# Mutating a nanobody against a sigma-70 ECF-like domain

Our target was an RNA polymerase sigma-70 ECF-like HTH domain-containing protein from a Verrucomicrobiota bacterium.

Target sequence: MINYAVARHRLKRGGSDPLRLTLEFYDSRKIDVTALDQALQALETLDARQARIVELRFFAGLTVEETAELLEISPATVKRDWTVAKIWLRRELSAN

Starting nanobody, numbered sequentially along the chain: QVQLQESGGGLVQAGGSLRLSCAASGSTSGIRFMGWYRQAPGKEREFVAAIADNGFTLYADSVKGRFTISRDNAKNTVYLQMNSLKPEDTAVYYCAVLQNIGGIRKYWGQGTQVTVSS

A model of the two together, with the target as the first chain:
């Protein structure tokens, strides 16, 4: 509650709304759009499934279960791949 | 850029039906996902239904069995057939497109009001 009162994280309190997915370590206002695009293109080259999960979870706002259904993999695999992709993106965006 | 034009909203009694359409124009290559989101007053925008570039259709649990999404590829148009409408379906419905052509972009239509009276 307190963080939303300062108006820089108000949307974090959207609860379980799948359309409000945000990388916890990166406020969308802080991410260079060009750097994110380049990092996601690099991720797609390294692991197309992880890149697709980022598209679906972050940009399309799908739940873990919805993403799993579309990709025909388990929800557990989606969660694991999402965690790995988030760590990779954090490192990639920090290195630039 | 992609431009989206929704139509088909309106006022309907509970139990009734509406059909929404969304036509995409402009630079439409690289579309990965076309679909519908909705936002009720005082609530956050939520996913409703979509069709992906591989043809797979996906629905939010709250609309499964009542809503059907389809696409006319020749017209770059997606349709949402909404049956058995409930007052809880009242919202502004937005068409959205997720495009990836050397970068990921999301585009929104202007929205169309759907009002379901009890």
């Amino acid at each position: 509650m307190i963080n939303y009162a300062v108006a820089r994280h108000r949307l974090k309190r959207g609860g379980s709304d799948p359309l409000r997915l945000t990388l916890e370590f990166y406020d969308s206002r802080k991410i260079d759009v060009t750097a994110l695009d380049q990092a996601l293109q690099a991720l797609e080259t390294l692991d197309a499934r992880q890149a697709r999960i980022v598209e679906l979870r972050f940009f399309a706002g799908l739940t873990v279960e919805e993403t799993a259904e579309l990709l025909e993999i388990s929800p557990a695999t989606v969660k694991r791949d999402w965690t790995v992709a988030k760590i990779w993106l954090r490192r990639e965006l920090s290195a630039n | 850029q992609v431009q989206l034009q929704e139509s088909g909203g309106g006022l309907v009694q509970a139990g009734g039906s509406l059909r929404l359409s969304c036509a995409a124009s402009g630079s439409t290559s690289g579309i990965r996902f076309m679909g519908w989101y909705r936002q009720a007053p005082g609530k956050e925008r939520e996913f409703v239904a979509a069709i992906a570039d591989n043809g797979f259709t996906l629905y939010a649990d709250s609309v499964k069995g009542r809503f059907t999404i389809s696409r006319d590829n020749a017209k770059n148009t997606v349709y949402l057939q909404m049956n058995s409408l409930k007052p809880e379906d009242t919202a502004v419905y937005y068409c959205a497109v997720l495009q990836n052509i050397g970068g990921i972009r999301k585009y929104w239509g202007q929205g169309t009001q759907v009002t379901v009276s009890s």

Every structure and effect you will see was predicted by computer, and none was measured.

## L58R and N100Y

We began with two mutations. The binder's L58, in CDR2, lay against target L62, E66 and E69, while its N100, in CDR3, hydrogen-bonded to target E55. With L58R and N100Y, engagement was predicted to be impaired, so the starting design remained the running best. No reliable complex emerged, and we could not tell which mutation was responsible.

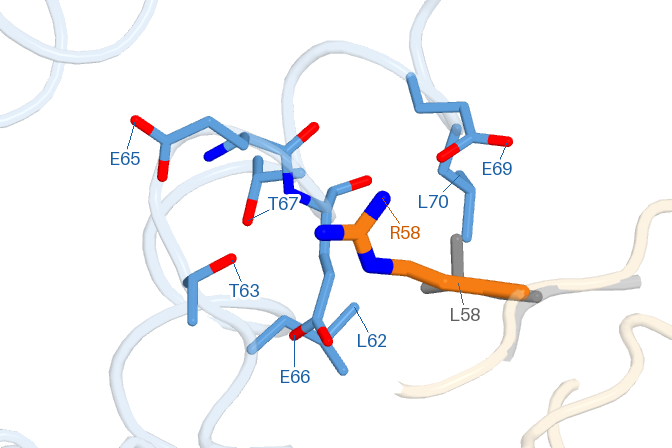
L58R overlaid on the earlier pose near target L62, E66 and E69, with the old side chain gray, the new one orange and target residues blue. Dashes in these pictures mark polar contacts in a single prediction; the text counts only contacts that most of the models share.

## R32Y and L98V

In CDR1, R32 formed salt bridges with target E44 and E55, despite sitting near the target's positive R52. In CDR3, L98 rested on target E55 and F59. The modeling suggested that R32Y with L98V loosened binding. The placement was uncertain, and either the lost charge or the shorter hydrophobic side chain could have mattered.

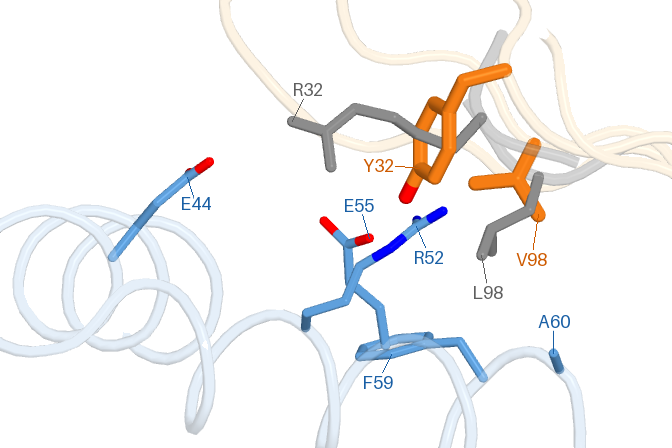
R32Y and L98V overlaid on the earlier pose, with target E44, R52, E55, F59 and A60.

## K106Y

K106, in CDR3, both leaned on target F59 and hydrogen-bonded to its backbone. Versus the running best, the K106Y variant was probably the weaker binder. It had no dependable pose, but a rigid ring may be a poor substitute for a flexible chain that can reach a backbone carbonyl.

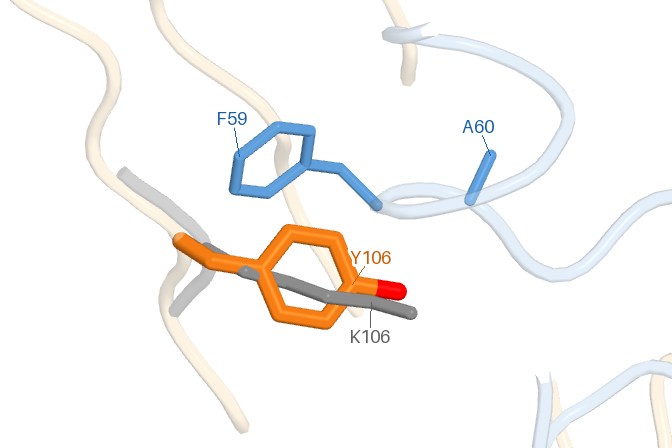
K106Y overlaid on the earlier pose, beside target F59 and A60.

## R105L

Next door, the binder's R105 made a salt bridge with D37 on a target helix. Predicted binding under R105L was impaired. The model could not settle on a complex. Leucine cannot pair with a carboxylate, so losing that bridge was the likely cost.

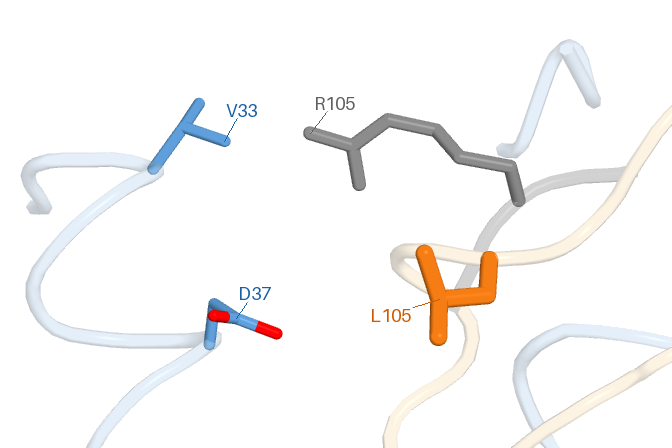
R105L with target V33 and D37.

## F56N and L98F

F56, in CDR2, covered target E69 and L70, and L98 sat on target E55 and F59. Modeling suggested that, upon F56N and L98F, the binder roughly retained its affinity, and the running best stood.

In a shifted pose, N56 hydrogen-bonded to the backbone of target L70 and touched E72, while F98 contacted target F59. The binder's F33 traded target L62 for L70, and its I104 gained a backbone hydrogen bond to target D37. Gains and losses may have balanced.

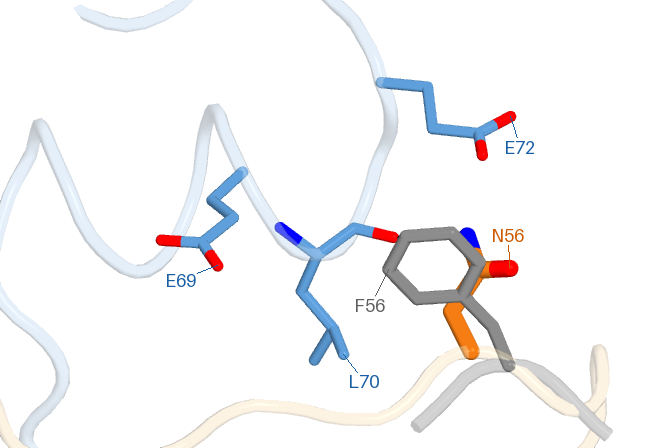
F56N with target E69, L70 and E72.

## R32Y

This variant changed only R32, the partner of target E44 and E55. With tyrosine there, the binder was expected to engage less well. No convincing pose was found, which pointed to a need for positive charge between the two glutamates. R32Y alone could thus account for the earlier result, leaving L98V unresolved.

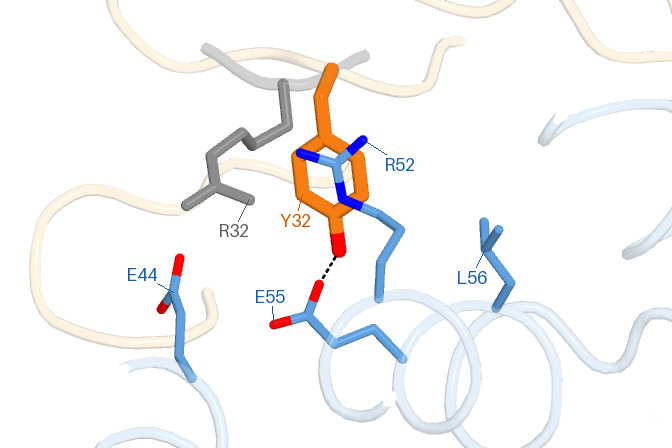
R32Y with target E44, R52, E55 and L56.

## F56L and I104L

Here F56, on target E69 and L70, and CDR3's I104, on target E55 and F59, both became leucine. The modeled complex suggested essentially no change in binding, and neither mutation was kept.

The pose moved, with L56 against target L70 and E72, and the binder's F33 also reaching L70. L104 kept isoleucine's partners, plausibly because it has the same size and hydrophobic character.

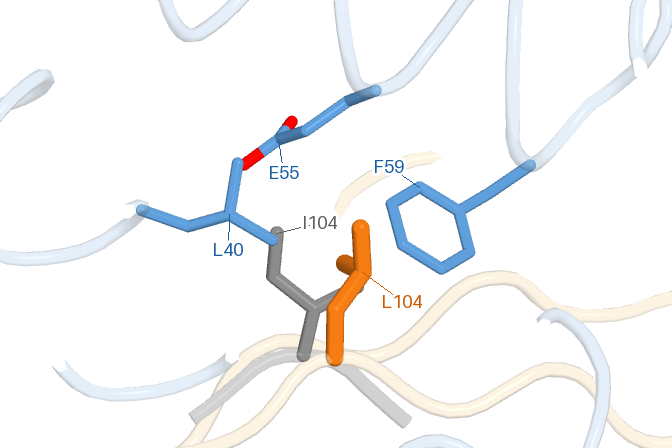
I104L with target L40, E55 and F59.

## F56I and L98N

We returned to F56, over target E69 and L70, and L98, over target E55 and F59. The variant carrying F56I and L98N was probably weaker than the running best. It gave no trustworthy structure. A polar amide may suit the ring of target F59 poorly, though isoleucine's branching at binder position 56 could also have contributed.

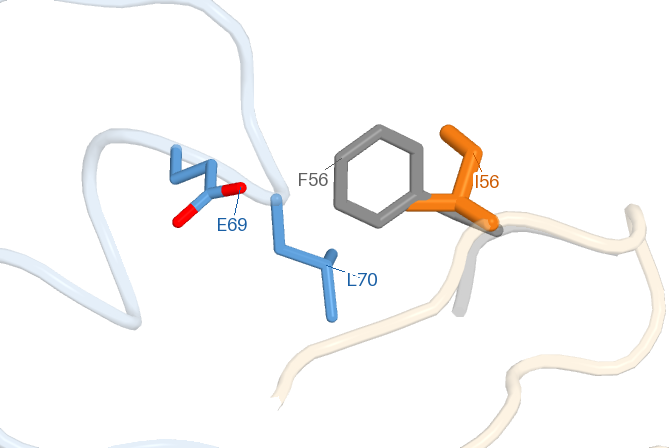
F56I overlaid on the earlier pose, by target E69 and L70.

## L98K and G103H

Besides L98 on target E55 and F59, this variant altered CDR3's G103, which only grazed target D37 and Q41. Under L98K and G103H, computed binding was impaired. The complex was poorly defined. Charge against an aromatic patch, or added bulk in place of glycine, might explain it.

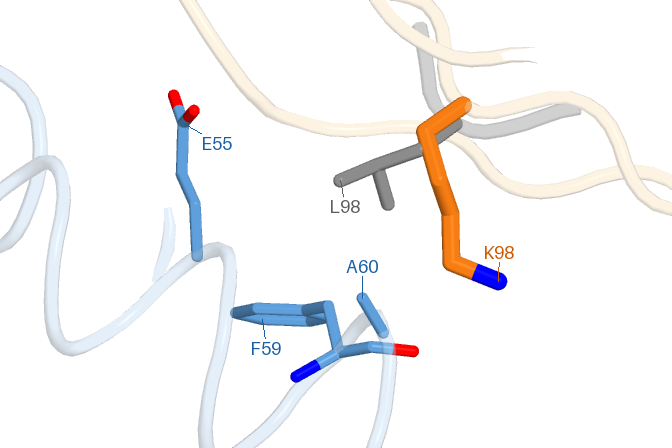
L98K overlaid on the earlier pose, with target E55, F59 and A60.

## R32G

R32G removed the side chain that bridged target E44 and E55. Modeling suggested that the binder lost affinity. Again there was no reliable pose. Since both a large and a tiny neutral replacement had fared worse, the missing charge seemed the common cause.

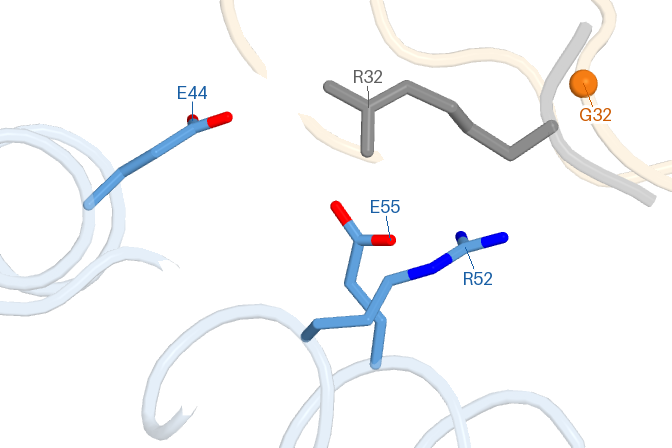
R32G overlaid on the earlier pose, with target E44, R52 and E55.

## K106P

Proline next replaced K106, which had touched target F59 and bonded to its backbone. If the binder took on K106P, its engagement would likely suffer. The placement was doubtful. Like tyrosine, proline lacks lysine's long, amine-tipped reach, and it may also have constrained the loop.

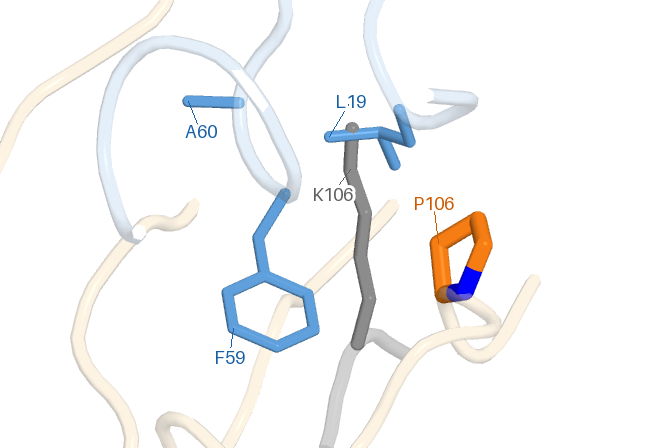
K106P with target L19, F59 and A60.

## F56M

Now F56, the ring on target E69 and L70, changed by itself. The modeled complex suggested that F56M tightened binding, and this became the running best.

M56 lay against E72 in a target loop, and the binder's L58 picked up target L70. Perhaps a flexible, unbranched chain let CDR2 settle more comfortably. Asparagine and leucine had also reached E72, in paired variants with no net gain, so that contact alone did not explain the result.

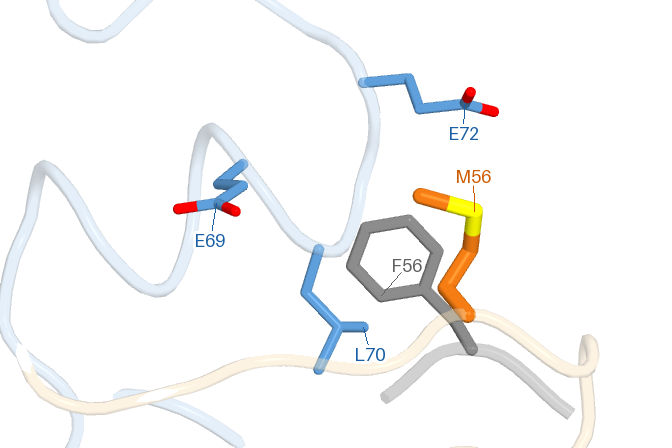
F56M with target E69, L70 and E72.

## I104E

The binder's I104 rested on target E55 and F59. Versus the running best, the I104E variant was predicted to be a far weaker binder. It had no credible pose. Glutamate would put negative charge beside target E55 while withdrawing a hydrophobic partner from F59, probably a double penalty.

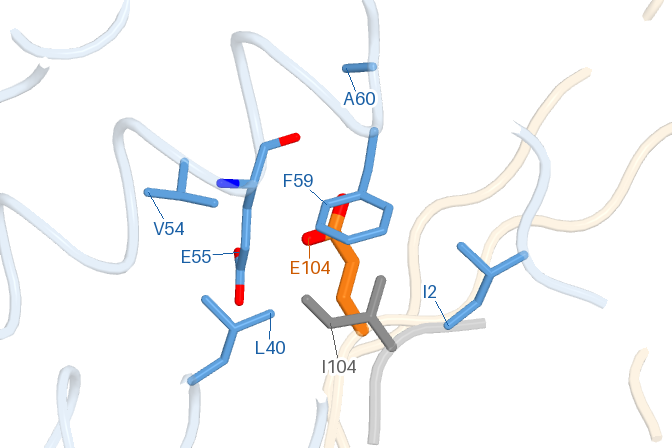
I104E overlaid on the earlier pose, with target L40, E55, F59 and A60.

## T57I and L58S

In CDR2, T57 had no consistent target contact, whereas L58 by now touched target L62, E66, E69 and L70. Predicted binding under T57I and L58S was improved, and both joined F56M in the running best.

The pose shifted. S58 hydrogen-bonded to target E69 and stayed against L70, which I57 only brushed. The binder's M56 also met target L70, its N54 bonded to the L70 backbone, and its R32 lay against target E55. A small hydroxyl may suit this acidic helix, but neither mutation was tested alone.

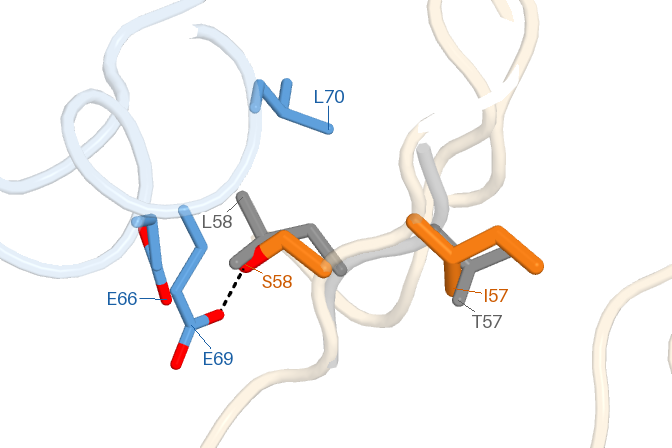
T57I and L58S with target E66, E69 and L70, the earlier binder overlaid on the new pose.

## I104V

I104V trimmed one carbon from the side chain on target E55 and F59. Modeling suggested that the binder lost affinity. In an altered pose, V104 lay against target E66 and E69 instead. Valine may have been too short to hold the site that isoleucine and leucine both occupied.

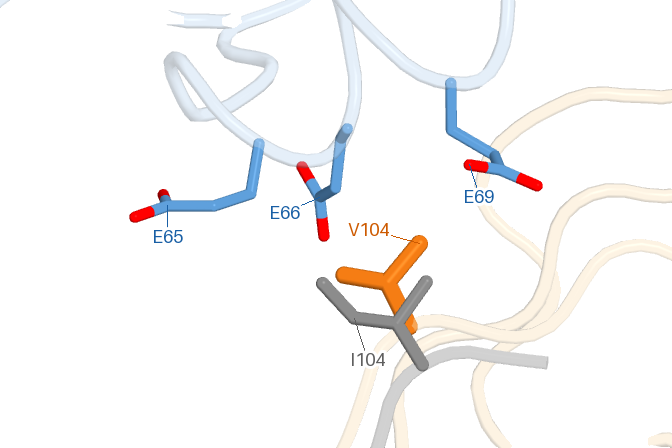
I104V with target E65, E66 and E69, the earlier binder overlaid on the new pose.

## N100R

The binder's N100 offered a hydrogen bond to target E55. With N100R, engagement was expected to be about preserved, and the running best stayed.

The pose adjusted, R100 formed salt bridges with target E44 and E55, and the binder's own framework E44 paired with target R10. Why did extra bridges bring no gain? The contacts did not say, although binder R32 already served both glutamates.

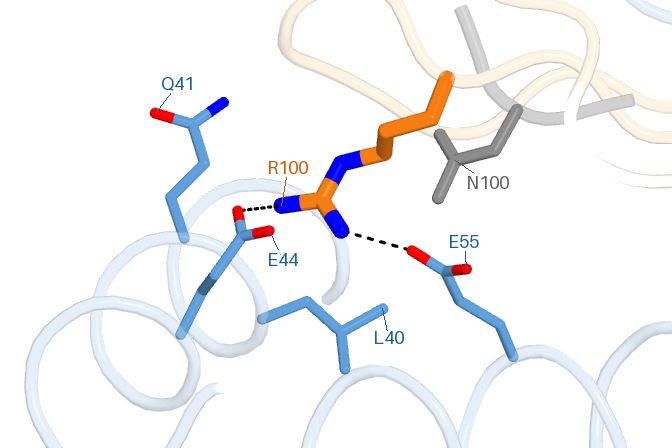
N100R with target L40, Q41, E44 and E55.

## A52V

A52, in CDR2, only skimmed target L70. The modeled complex suggested that A52V tightened binding, so it was carried into the running best.

Valine packed against target L70, probably filling space that alanine left open. As the pose shifted, binder R32 gained a backbone hydrogen bond to target R52, and binder L98 reached target A60. R32 gave up its packing on target E55, while binder N54 and N100 lost their hydrogen bonds to target L70 and E55, respectively.

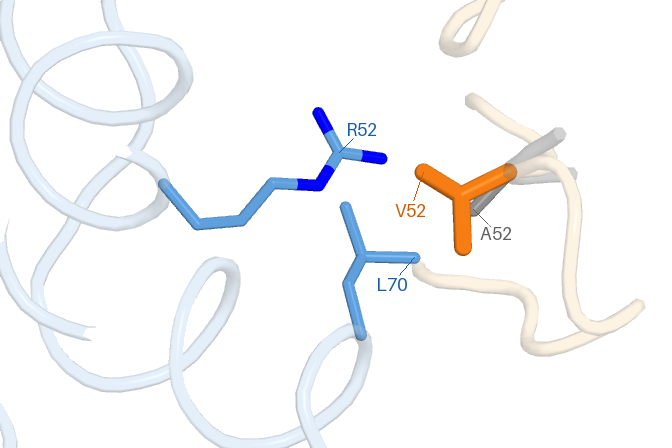
A52V with target R52 and L70.

## N54L

N54, also in CDR2, now made only glancing contact with target L70 and E72. The N54L variant was predicted to bind far more weakly than the running best. It adopted a different pose, with L54 just brushing target R10. The old contacts did not explain so large a loss; asparagine may have supported the loop's shape.

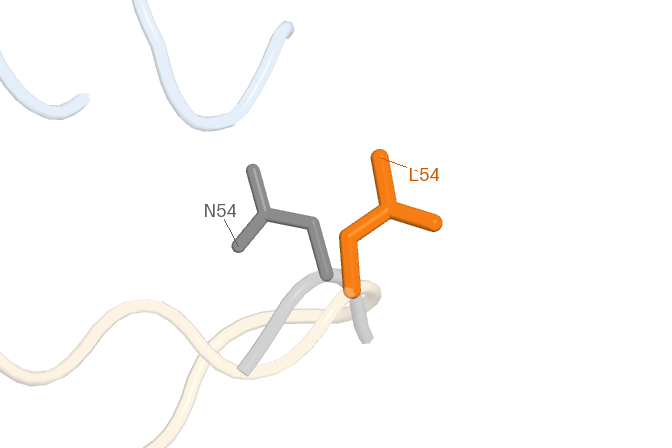
N54L, with the earlier binder overlaid on the new pose and no target residue drawn.

## The resulting design

The best design overall carried A52V, F56M, T57I and L58S, all in CDR2. It was predicted to bind far better than the start, with a confidently modeled interface.

Final sequence: QVQLQESGGGLVQAGGSLRLSCAASGSTSGIRFMGWYRQAPGKEREFVAAIVDNGMISYADSVKGRFTISRDNAKNTVYLQMNSLKPEDTAVYYCAVLQNIGGIRKYWGQGTQVTVSS

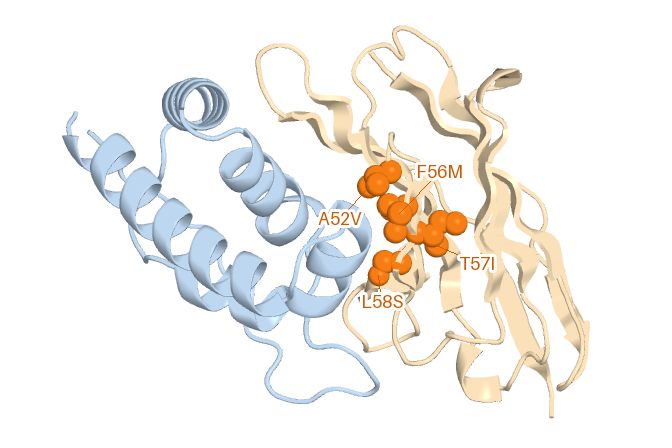
The whole final complex, with the target pale blue, the binder pale orange and side chains that differ from the start as orange spheres.

## What this target wants

The predictions favored matching the target's charges: binder R32 against target E44 and E55, and binder R105 against target D37. Binder D53 with target R52, and framework K64 with target E69, also persisted, although neither was tested.

Around target F59 and A60, they favored hydrophobic side chains at binder positions 98 and 104, with isoleucine or leucine size at 104, and lysine at 106 to reach the target backbone. The evidence for 98 came only from paired mutations. Binder F33, Y37 and F47 supplied untested contacts across target L56, A60, L62 and E66.

Around target E69, L70 and E72, they favored valine at binder position 52, methionine at 56, and serine at 58 together with isoleucine at 57.

They argued against neutralizing binder R32 or R105, replacing K106 with tyrosine or proline, making position 104 acidic or shorter, and putting leucine at 54.